# Reshaping a nanobody against a DUF6883 protein

The target is a bacterial protein containing a DUF6883 domain. Its site combines a hydrophobic patch on loops and strands with several charged side chains.

Target sequence: MQLPNASAAIVDRAKLTDYCLNPEHPRGRHKARVFAAVLGLGPADADMLQRALIEAAQDYEAVPTGTNAFGELYTIDFPLSGPRGRATIRSNWIAPRGEKRPRFVTCYLREAESSTRLS

Starting nanobody (VHH): EVQLVESGGGLVQPGGSLTLSCAASGSTSIIDIMAWYRQAPGKKRELVAGIYRDGSATYMDSVKGRFTISRDNAKNSVYLQMNSLRAEDTAVYYCAAISLGGLGPDYWGQGTLVTVSS

Computed backbone of the complex, before any changes:
Amino acid sequence: MQLPNASAAIVDRAKLTDYCLNPEHPRGRHKARVFAAVLGLGPADADMLQRALIEAAQDYEAVPTGTNAFGELYTIDFPLSGPRGRATIRSNWIAPRGEKRPRFVTCYLREAESSTRLS
Amino acid sequence: EVQLVESGGGLVQPGGSLTLSCAASGSTSIIDIMAWYRQAPGKKRELVAGIYRDGSATYMDSVKGRFTISRDNAKNSVYLQMNSLRAEDTAVYYCAAISLGGLGPDYWGQGTLVTVSS
């Protein structure tokens, strides 16, 4: 299905610069290291990743993954190319209760490198 | 590491008002969402209201129009203005924080008791 109200999706740039792409973040640095190693992306690429996430919210299938107290949860997987390579990105989204705009939660390279070759 | 300290609980008459405050300290830069939960005797803890960094707020249905959550990012504080209080609002109210990239609370305060009674 498509993410509800996907064209109005919110991607807070700070989640990219300060967390997903931040090699110094205590909890996010492992994600940031994988983005850098596999795709060649770092904090300076936050605008590009933000645009890619906004496009993915509109263009790729959203898989419902449940609900929590804040709203309905979705996963969107999409391909992304960077200077060093190409990978599948898994992104997590929430459609908050009482609000119309879905919100980006986090993203990371999907663990598919060991299974990227199909027979 | 984040510590949360609530204040402002007390005894109030039906129809009355009360303001809860919560101050965050420690590694506050990792906080994305601040929220108030409550737990009445014999009931599960439930979300009352949450507020994102950008000021967007969400509320449980039974408190919409009566409660207002607000946030002062410079003071790392969140507030819950509770108006038109009812007996069913009696509970221990907990401040909670959700880290960047997270979906649920990582940190909790000790709780503050709100009693709505004649």
């Amino acid at each position: 299905m498509q993410l509800p109200n996907a064209s109005a999706a919110i991607v807070d740039r700070a989640k990219l610069t300060d967390y997903c792409l931040n090699p110094e973040h205590p909890r996010g640095r492992h994600k940031a290291r994988v983005f850098a190693a596999v795709l060649g992306l770092g904090p300076a690429d936050a605008d590009m990743l933000q645009r890619a996430l906004i496009e993915a919210a509109q263009d790729y299938e959203a898989v419902p993954t449940g609900t929590n107290a804040f709203g309905e949860l979705y996963t969107i997987d999409f391909p992304l190319s960077g200077p060093r390579g190409r990978a599948t990105i898994r992104s997590n989204w929430i459609a908050p209760r009482g609000e119309k705009r879905p919100r980006f939660v986090t993203c990371y390279l999907r663990e598919a490198e060991s299974s990227t070759r199909l027979s | 590491e984040v510590q949360l300290v609530e204040s402002g609980g007390g005894l109030v008459q039906p129809g009355g008002s009360l303001t809860l405050s919560c101050a965050a300290s420690g590694s506050t830069s990792i906080i994305d969402i601040m929220a108030w939960y409550r737990q009445a005797p014999g009931k599960k803890r439930e979300l009352v209201a949450g507020i994102y960094r950008d000021g967007s707020a969400t509320y449980m249905d039974s408190v919409k129009g009566r409660f207002t959550i607000s946030r002062d990012n410079a003071k790392n504080s969140v507030y819950l203005q509770m108006n038109s209080l009812r007996a069913e609002d009696t509970a221990v109210y907990y401040c909670a924080a959700i880290s960047l990239g997270g979906l649920g609370p990582d940190y909790w305060g000790q709780g503050t008791l709100v009693t709505v009674s004649s």

Residues are numbered sequentially along each chain, without an antibody scheme. All structures and outcomes here are computed, and none has been checked by experiment.

At the start, the binder's Ile33, Leu47, Thr58 and Ile98 gather around the target's loop residue Phe70. Binder Asp32, Asp54 and Asp106 form salt bridges with target Lys15, Arg103 and Arg27, respectively. Each trial is compared with the parent sequence, the best design so far, and mutations carry forward only where stated.

## Glutamate in place of Gly104

With glutamate in place of Gly104 in CDR3, the modelled interface improves, and the mutation joins the parent sequence. Glycine has no consistent partner, and glutamate only grazes target Asn68, so the contacts do not explain the gain.

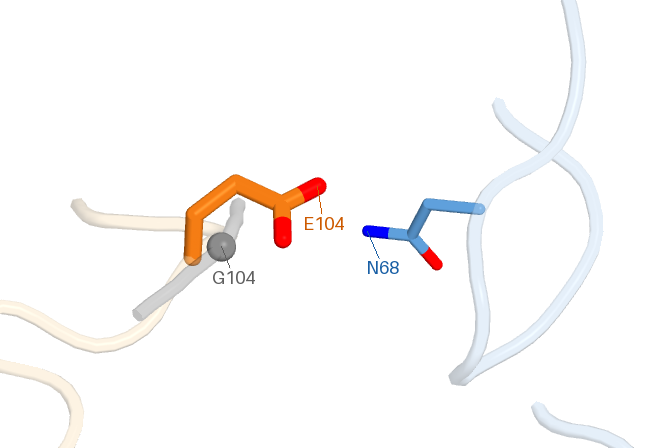
Glutamate (orange) in place of Gly104 (gray), with target Asn68 in blue. Throughout, dashed lines are the polar contacts of just the one model drawn; the text counts only contacts that most of the models share.

## Glycine in place of Ser99

Glycine in place of Ser99 in CDR3 leaves predicted binding about the same. A faint contact with target Arg27 gives way to one with Lys15. Binder Leu100 gains packing against target Ala14 and Asp18 and a backbone hydrogen bond to Lys15, while binder Leu103 lets go of target Asn68 and Leu73. These changes may cancel.

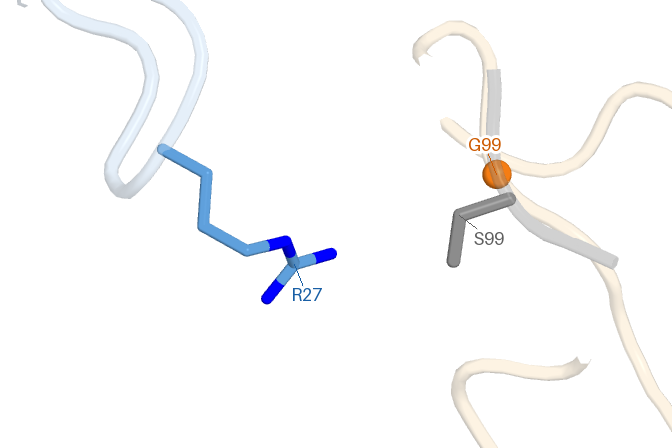
Glycine in place of Ser99, with target Arg27.

## Leucine in place of Asp54

Leucine in place of Asp54 in CDR2 makes the modelled interaction weaker. The salt bridge to target Arg103 is traded for packing against Asp12, which also pairs with binder Arg53. In this setting, the new contacts apparently do not repay the loss.

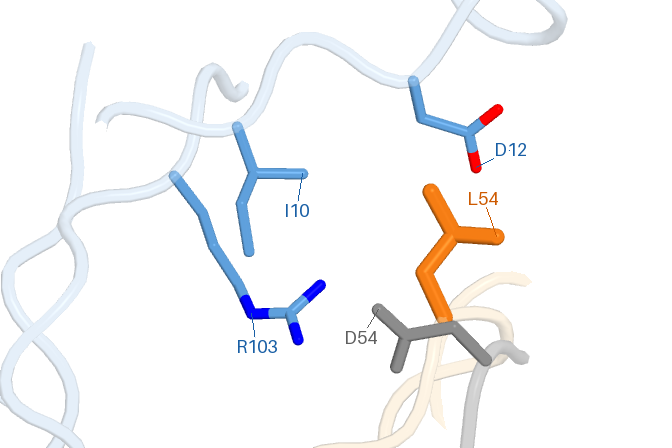
Leucine in place of Asp54, with target Ile10, Asp12 and Arg103.

## Leucine in place of Gly101, aspartate in place of Tyr107

With leucine in place of Gly101 and aspartate in place of Tyr107, both in CDR3, the nanobody is predicted to bind far worse. Glycine skims target Lys15, Tyr19, Val105 and Thr106, whereas leucine rests on Tyr19. Position 107 loses its light touch on target Arg27. The loop may need a small, flexible residue at 101, but either mutation could be responsible.

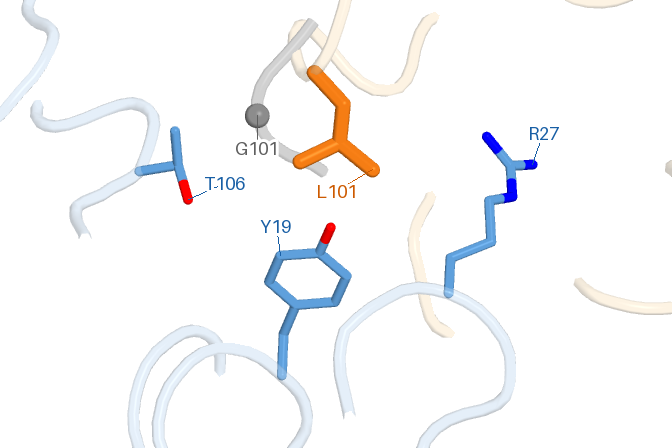
Leucine in place of Gly101, with the old binder overlaid on the new pose and target Tyr19, Arg27 and Thr106 drawn.

## Tyrosine in place of Asp32, glutamate in place of Asp106

Tyrosine in place of Asp32 in CDR1, together with glutamate in place of Asp106 in CDR3, underperforms in silico. Tyrosine lies against target Asp12 and Lys15, removing a like-charge encounter with the first but also the salt bridge to the second. Binder Leu100 gains a backbone hydrogen bond to that lysine. Since glutamate preserves the bridge to target Arg27, the lost Lys15 pair is the likelier cost.

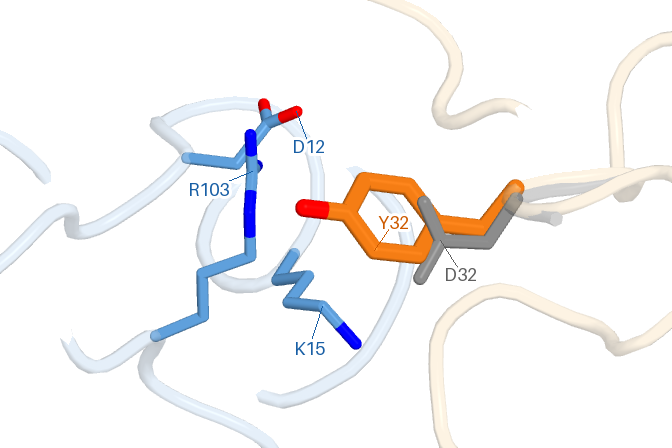
Tyrosine in place of Asp32, with target Asp12, Lys15 and Arg103.

## Methionine in place of Ile98, glutamine in place of Asp106

Putting methionine in place of Ile98 and glutamine in place of Asp106, both in CDR3, makes the modelled interaction much weaker. Methionine still meets target Phe70, but neutral glutamine cannot keep the salt bridge and scarcely reaches target Arg27. This trial cannot separate the two effects.

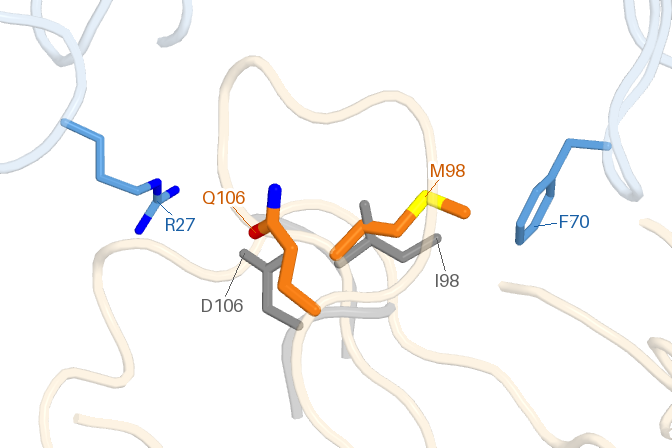
Methionine in place of Ile98 and glutamine in place of Asp106, with target Arg27 and Phe70.

## Tyrosine in place of Ser56, phenylalanine in place of Thr58, glutamine in place of Gly101

With tyrosine in place of Ser56, phenylalanine in place of Thr58 and glutamine in place of Gly101, the modelled interface deteriorates. In CDR2, position 56 trades its hydrogen bond to target Arg103 for bonds to the backbone of Arg97 and Glu99. Phenylalanine stays on target Phe70 but lacks threonine's hydroxyl, and its bond to the Arg97 backbone disappears. In CDR3, glutamine engages target Tyr19 and Arg27, while binder Leu103 leaves target Asn68 and Leu73 for Ile94. The losses seem to outweigh the additions.

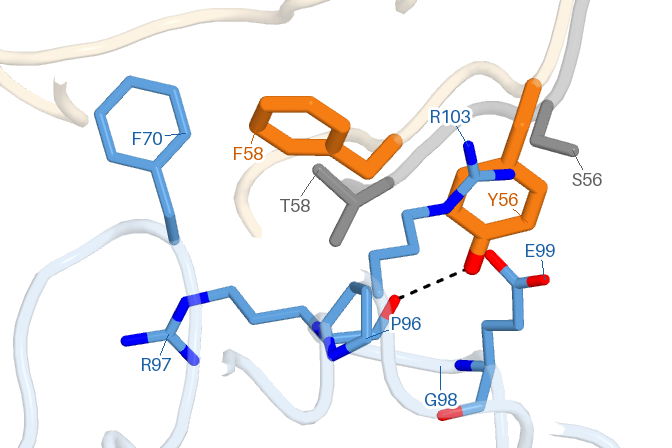
Tyrosine in place of Ser56 and phenylalanine in place of Thr58, with target residues including Phe70, Arg97, Glu99 and Arg103.

## Phenylalanine in place of Arg53, glutamate in place of Thr58, leucine in place of Gly101

Phenylalanine in place of Arg53, glutamate in place of Thr58 and leucine in place of Gly101 together underperform badly in silico. In the parent sequence, CDR2's Arg53 only brushes target Ala14, while Thr58 holds target Phe70 and Arg97. The mutant cannot be placed reliably on the target, so there are no new contacts to interpret.

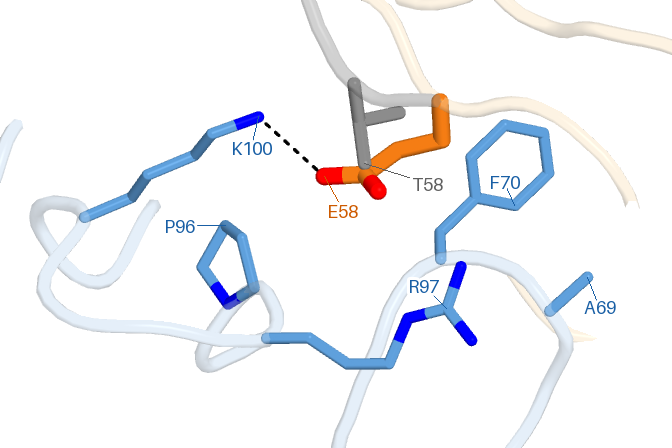
Glutamate in place of Thr58, with target Ala69, Phe70, Pro96, Arg97 and Lys100.

## Tryptophan in place of Thr58

Tryptophan in place of Thr58 gives a design predicted to bind far more weakly. The indole lies against target Phe70 and Arg97, but threonine's hydrogen bond to the Arg97 backbone is gone. This CDR2 position appears to need a compact residue that can both pack and hydrogen bond.

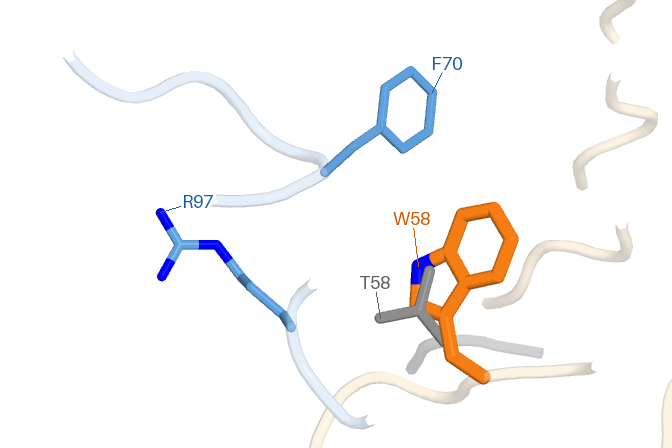
Tryptophan in place of Thr58, with target Phe70 and Arg97.

## Asparagine in place of Tyr52, glycine in place of Ser56

Asparagine in place of Tyr52 and glycine in place of Ser56 give a design predicted to bind more tightly, and both CDR2 mutations are kept. Asparagine packs against target Arg103 as tyrosine does, while glycine gives up serine's hydrogen bond and merely skims target Glu99 and Arg103. The contacts offer no clear reason, though smaller residues may let the loop settle.

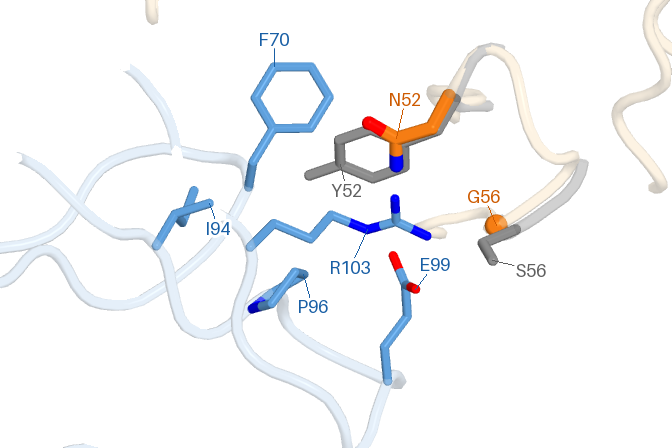
Asparagine in place of Tyr52 and glycine in place of Ser56, with target Phe70, Ile94, Pro96, Glu99 and Arg103.

## Threonine in place of Ile33, methionine in place of Ile98

With threonine in place of Ile33 in CDR1 and methionine in place of Ile98, the modelled interface deteriorates sharply. Both positions still touch target Phe70, but binder Ala35 joins them and Thr58 loses the ring. That suggests a rearranged, poorer fit.

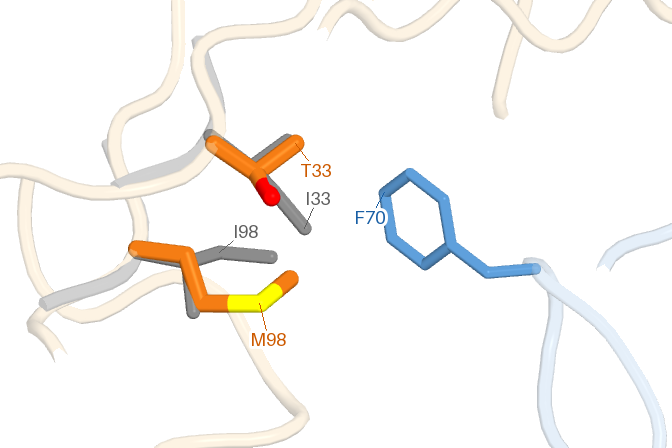
Threonine in place of Ile33 and methionine in place of Ile98, with target Phe70.

## Glutamate in place of Asn52 and of Gly102

Glutamate in place of both Asn52 and Gly102 leaves the modelled interaction far weaker. Glu52 adds a salt bridge to target Arg103, but binder Thr58 loses its bond to target Arg97. In CDR3, Glu102 keeps glycine's marginal contact with target Val105 and only grazes Arg27. A poorly paired charge and the lost hydrogen bond may outweigh the new bridge.

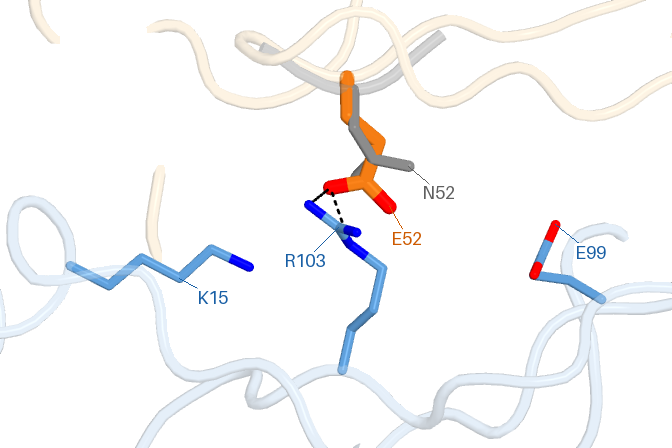
Glutamate in place of Asn52, with target Lys15, Glu99 and Arg103.

## Methionine in place of Ile98

Carrying only methionine in place of Ile98, the nanobody is predicted to bind much worse. Both side chains contact target Phe70, so the difference presumably lies in shape: branched isoleucine may support the ring better than long, flexible methionine. This mutation could account for much of the loss in both earlier pairs containing it.

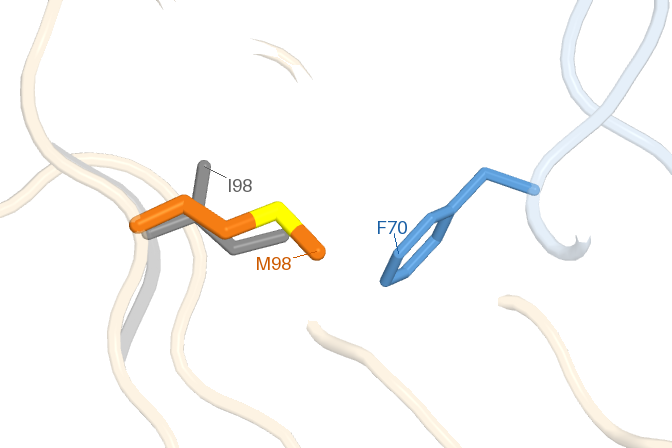
Methionine in place of Ile98, with target Phe70.

## Leucine in place of Gly50

Leucine in place of Gly50 in CDR2 underperforms in silico. It presses on target Phe70, which glycine hardly reaches, but binder Thr58 loses that ring and binder Leu103 loses its backbone bond to target Asn68. The added bulk probably displaces existing contacts.

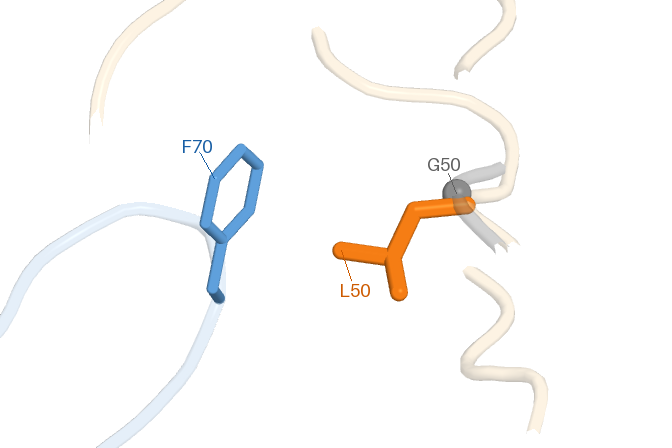
Leucine in place of Gly50, with target Phe70.

## Glycine in place of Asp54, asparagine in place of Leu100, histidine in place of Gly102

With glycine in place of Asp54, asparagine in place of Leu100 and histidine in place of Gly102, the modelled interaction gets much weaker. CDR2 loses its salt bridge to target Arg103, CDR3 loses leucine's packing on target Lys15, and the new residues make only glancing contacts. The nanobody shifts, bringing its Ser29 and Ile30 onto target Asp18 and Tyr19. No single mutation can be blamed.

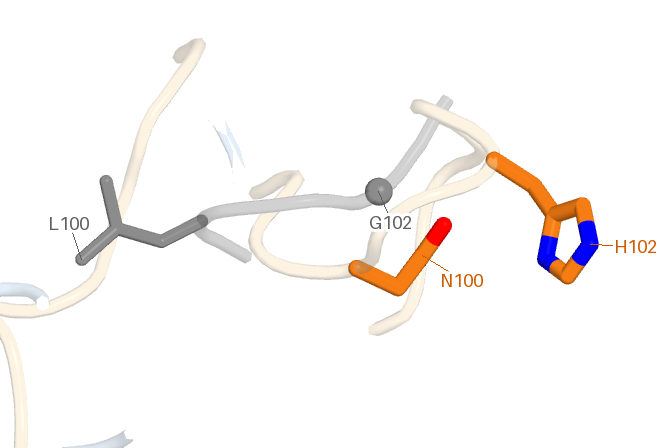
Asparagine in place of Leu100 and histidine in place of Gly102, with the old binder overlaid on the new pose and no target residue near enough to draw.

## Threonine in place of Ile33, glutamate in place of Asn52, aspartate in place of Ser99

Threonine in place of Ile33, glutamate in place of Asn52 and aspartate in place of Ser99 underperform by a wide margin in silico. Threonine remains on target Phe70, glutamate bridges to target Lys15 and Arg103, and aspartate pairs with target Arg27. However, binder Asp106 loses that same arginine, and Thr58 loses its hydrogen bond. The added acids seem to come at the expense of established contacts.

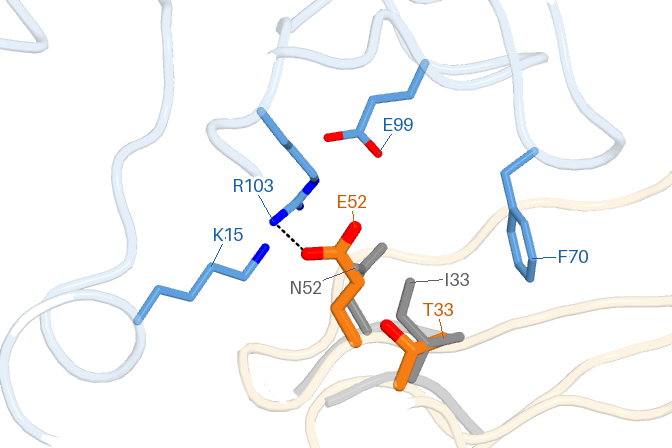
Glutamate in place of Asn52 and threonine in place of Ile33, with target Lys15, Phe70, Glu99 and Arg103.

## Glycine in place of Asn52

With glycine in place of Asn52, the modelled interface deteriorates markedly. Packing against target Arg103 dwindles, and binder Thr58 again loses its bond to target Arg97, although binder Ala57 gains a backbone bond to target Lys100. A side chain at 52 may help position CDR2.

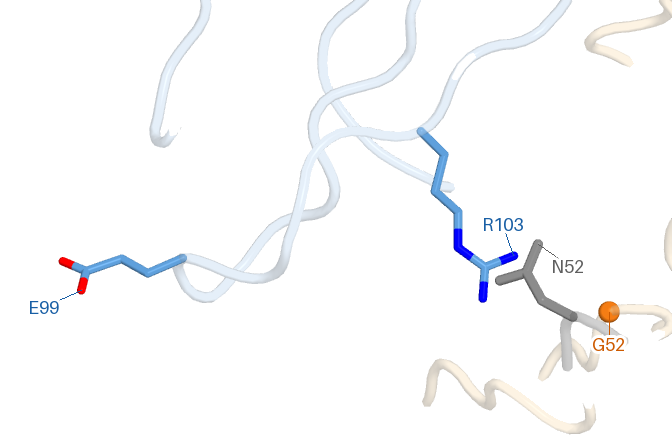
Glycine in place of Asn52, with target Glu99 and Arg103.

## Leucine in place of Asp54, glycine in place of Ser99, leucine in place of Gly102

A design with leucine in place of Asp54, glycine in place of Ser99 and leucine in place of Gly102 is predicted to bind more weakly. Position 54 exchanges its bridge to target Arg103 for packing on Asp12. Gly99 finds no lasting partner, and Leu102 only brushes target Tyr19, Arg27 and Val105, so little appears to compensate.

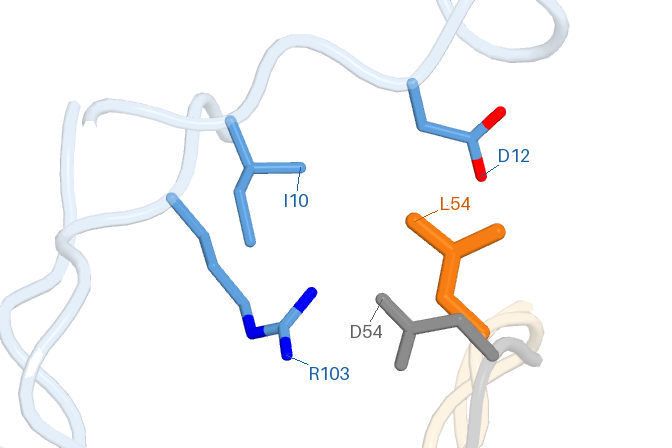
Leucine in place of Asp54, with target Ile10, Asp12 and Arg103.

## Tyrosine in place of Asn52, leucine in place of Asp54, glycine in place of Ser99

A design with tyrosine in place of Asn52, leucine in place of Asp54 and glycine in place of Ser99 is predicted to bind better and becomes the parent sequence. Tyrosine keeps the packing on target Arg103, leucine again swaps the salt bridge for contact with Asp12, and glycine grazes Lys15. The backbones of binder Gly55, Ala57 and Leu100 gain hydrogen bonds to target Arg103, Glu99 and Lys15, respectively, while binder Leu103 releases target Asn68 and Leu73. Neither Leu54 nor Gly99 helps alone in earlier trials, so the gain probably depends on context, perhaps Tyr52 and Gly56 together reshaping CDR2.

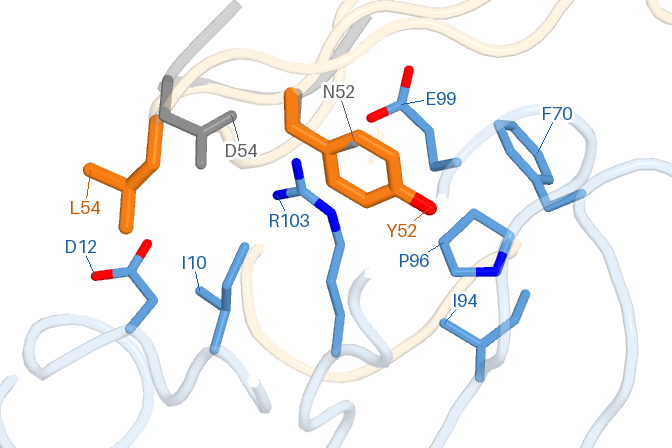
Tyrosine in place of Asn52 and leucine in place of Asp54, with target residues including Asp12, Phe70, Glu99 and Arg103.

## The resulting design and what the target favors

That last design is the best overall, with a confidently modelled interface, and is predicted to bind far better than the start. It carries leucine in place of Asp54, glycine in place of Ser56 and Ser99, and glutamate in place of Gly104. Position 52 is back to its original tyrosine.

Final sequence: EVQLVESGGGLVQPGGSLTLSCAASGSTSIIDIMAWYRQAPGKKRELVAGIYRLGGATYMDSVKGRFTISRDNAKNSVYLQMNSLRAEDTAVYYCAAIGLGGLEPDYWGQGTLVTVSS

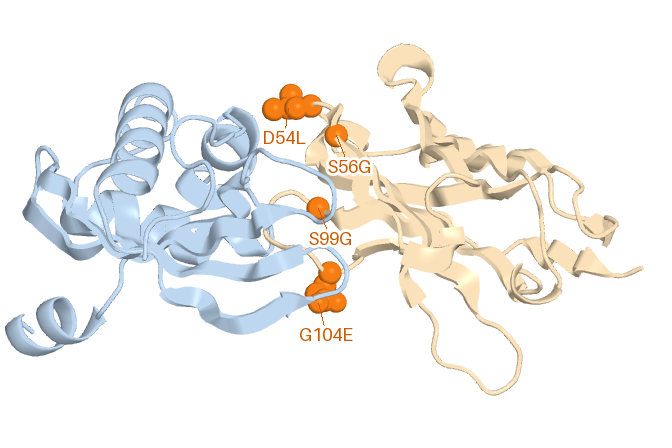
The final complex, with the target pale blue, the binder pale orange and side chains that differ from the start as orange spheres.

The predictions favor a close aliphatic fit around target Phe70, supplied by binder Ile33, Leu47 and Ile98, with position 50 left small. Binder Thr58 adds packing and a hydrogen bond to the target's Arg97 backbone, and every variant that loses this bond fares worse. In CDR3, leucines at 100 and 103 cover the target's helical face around Lys15 and its strand residues Ile94 and Val105.

Among the charged contacts, the favored designs keep binder Asp32 on target Lys15 and Asp106 on target Arg27. Target Arg103 is best met by tyrosine or asparagine at 52, while the acid at 54 proves dispensable only alongside Tyr52, Gly56 and Gly99. Glutamate is preferred to glycine at 104, for reasons that remain unclear.

The predictions argue against methionine at 98, aromatic bulk at 58, leucine at 50 and glycine at 52. Larger residues at 101 or 102 and extra acids at 52 or 99 also look unfavorable, although that evidence comes only from combined mutations.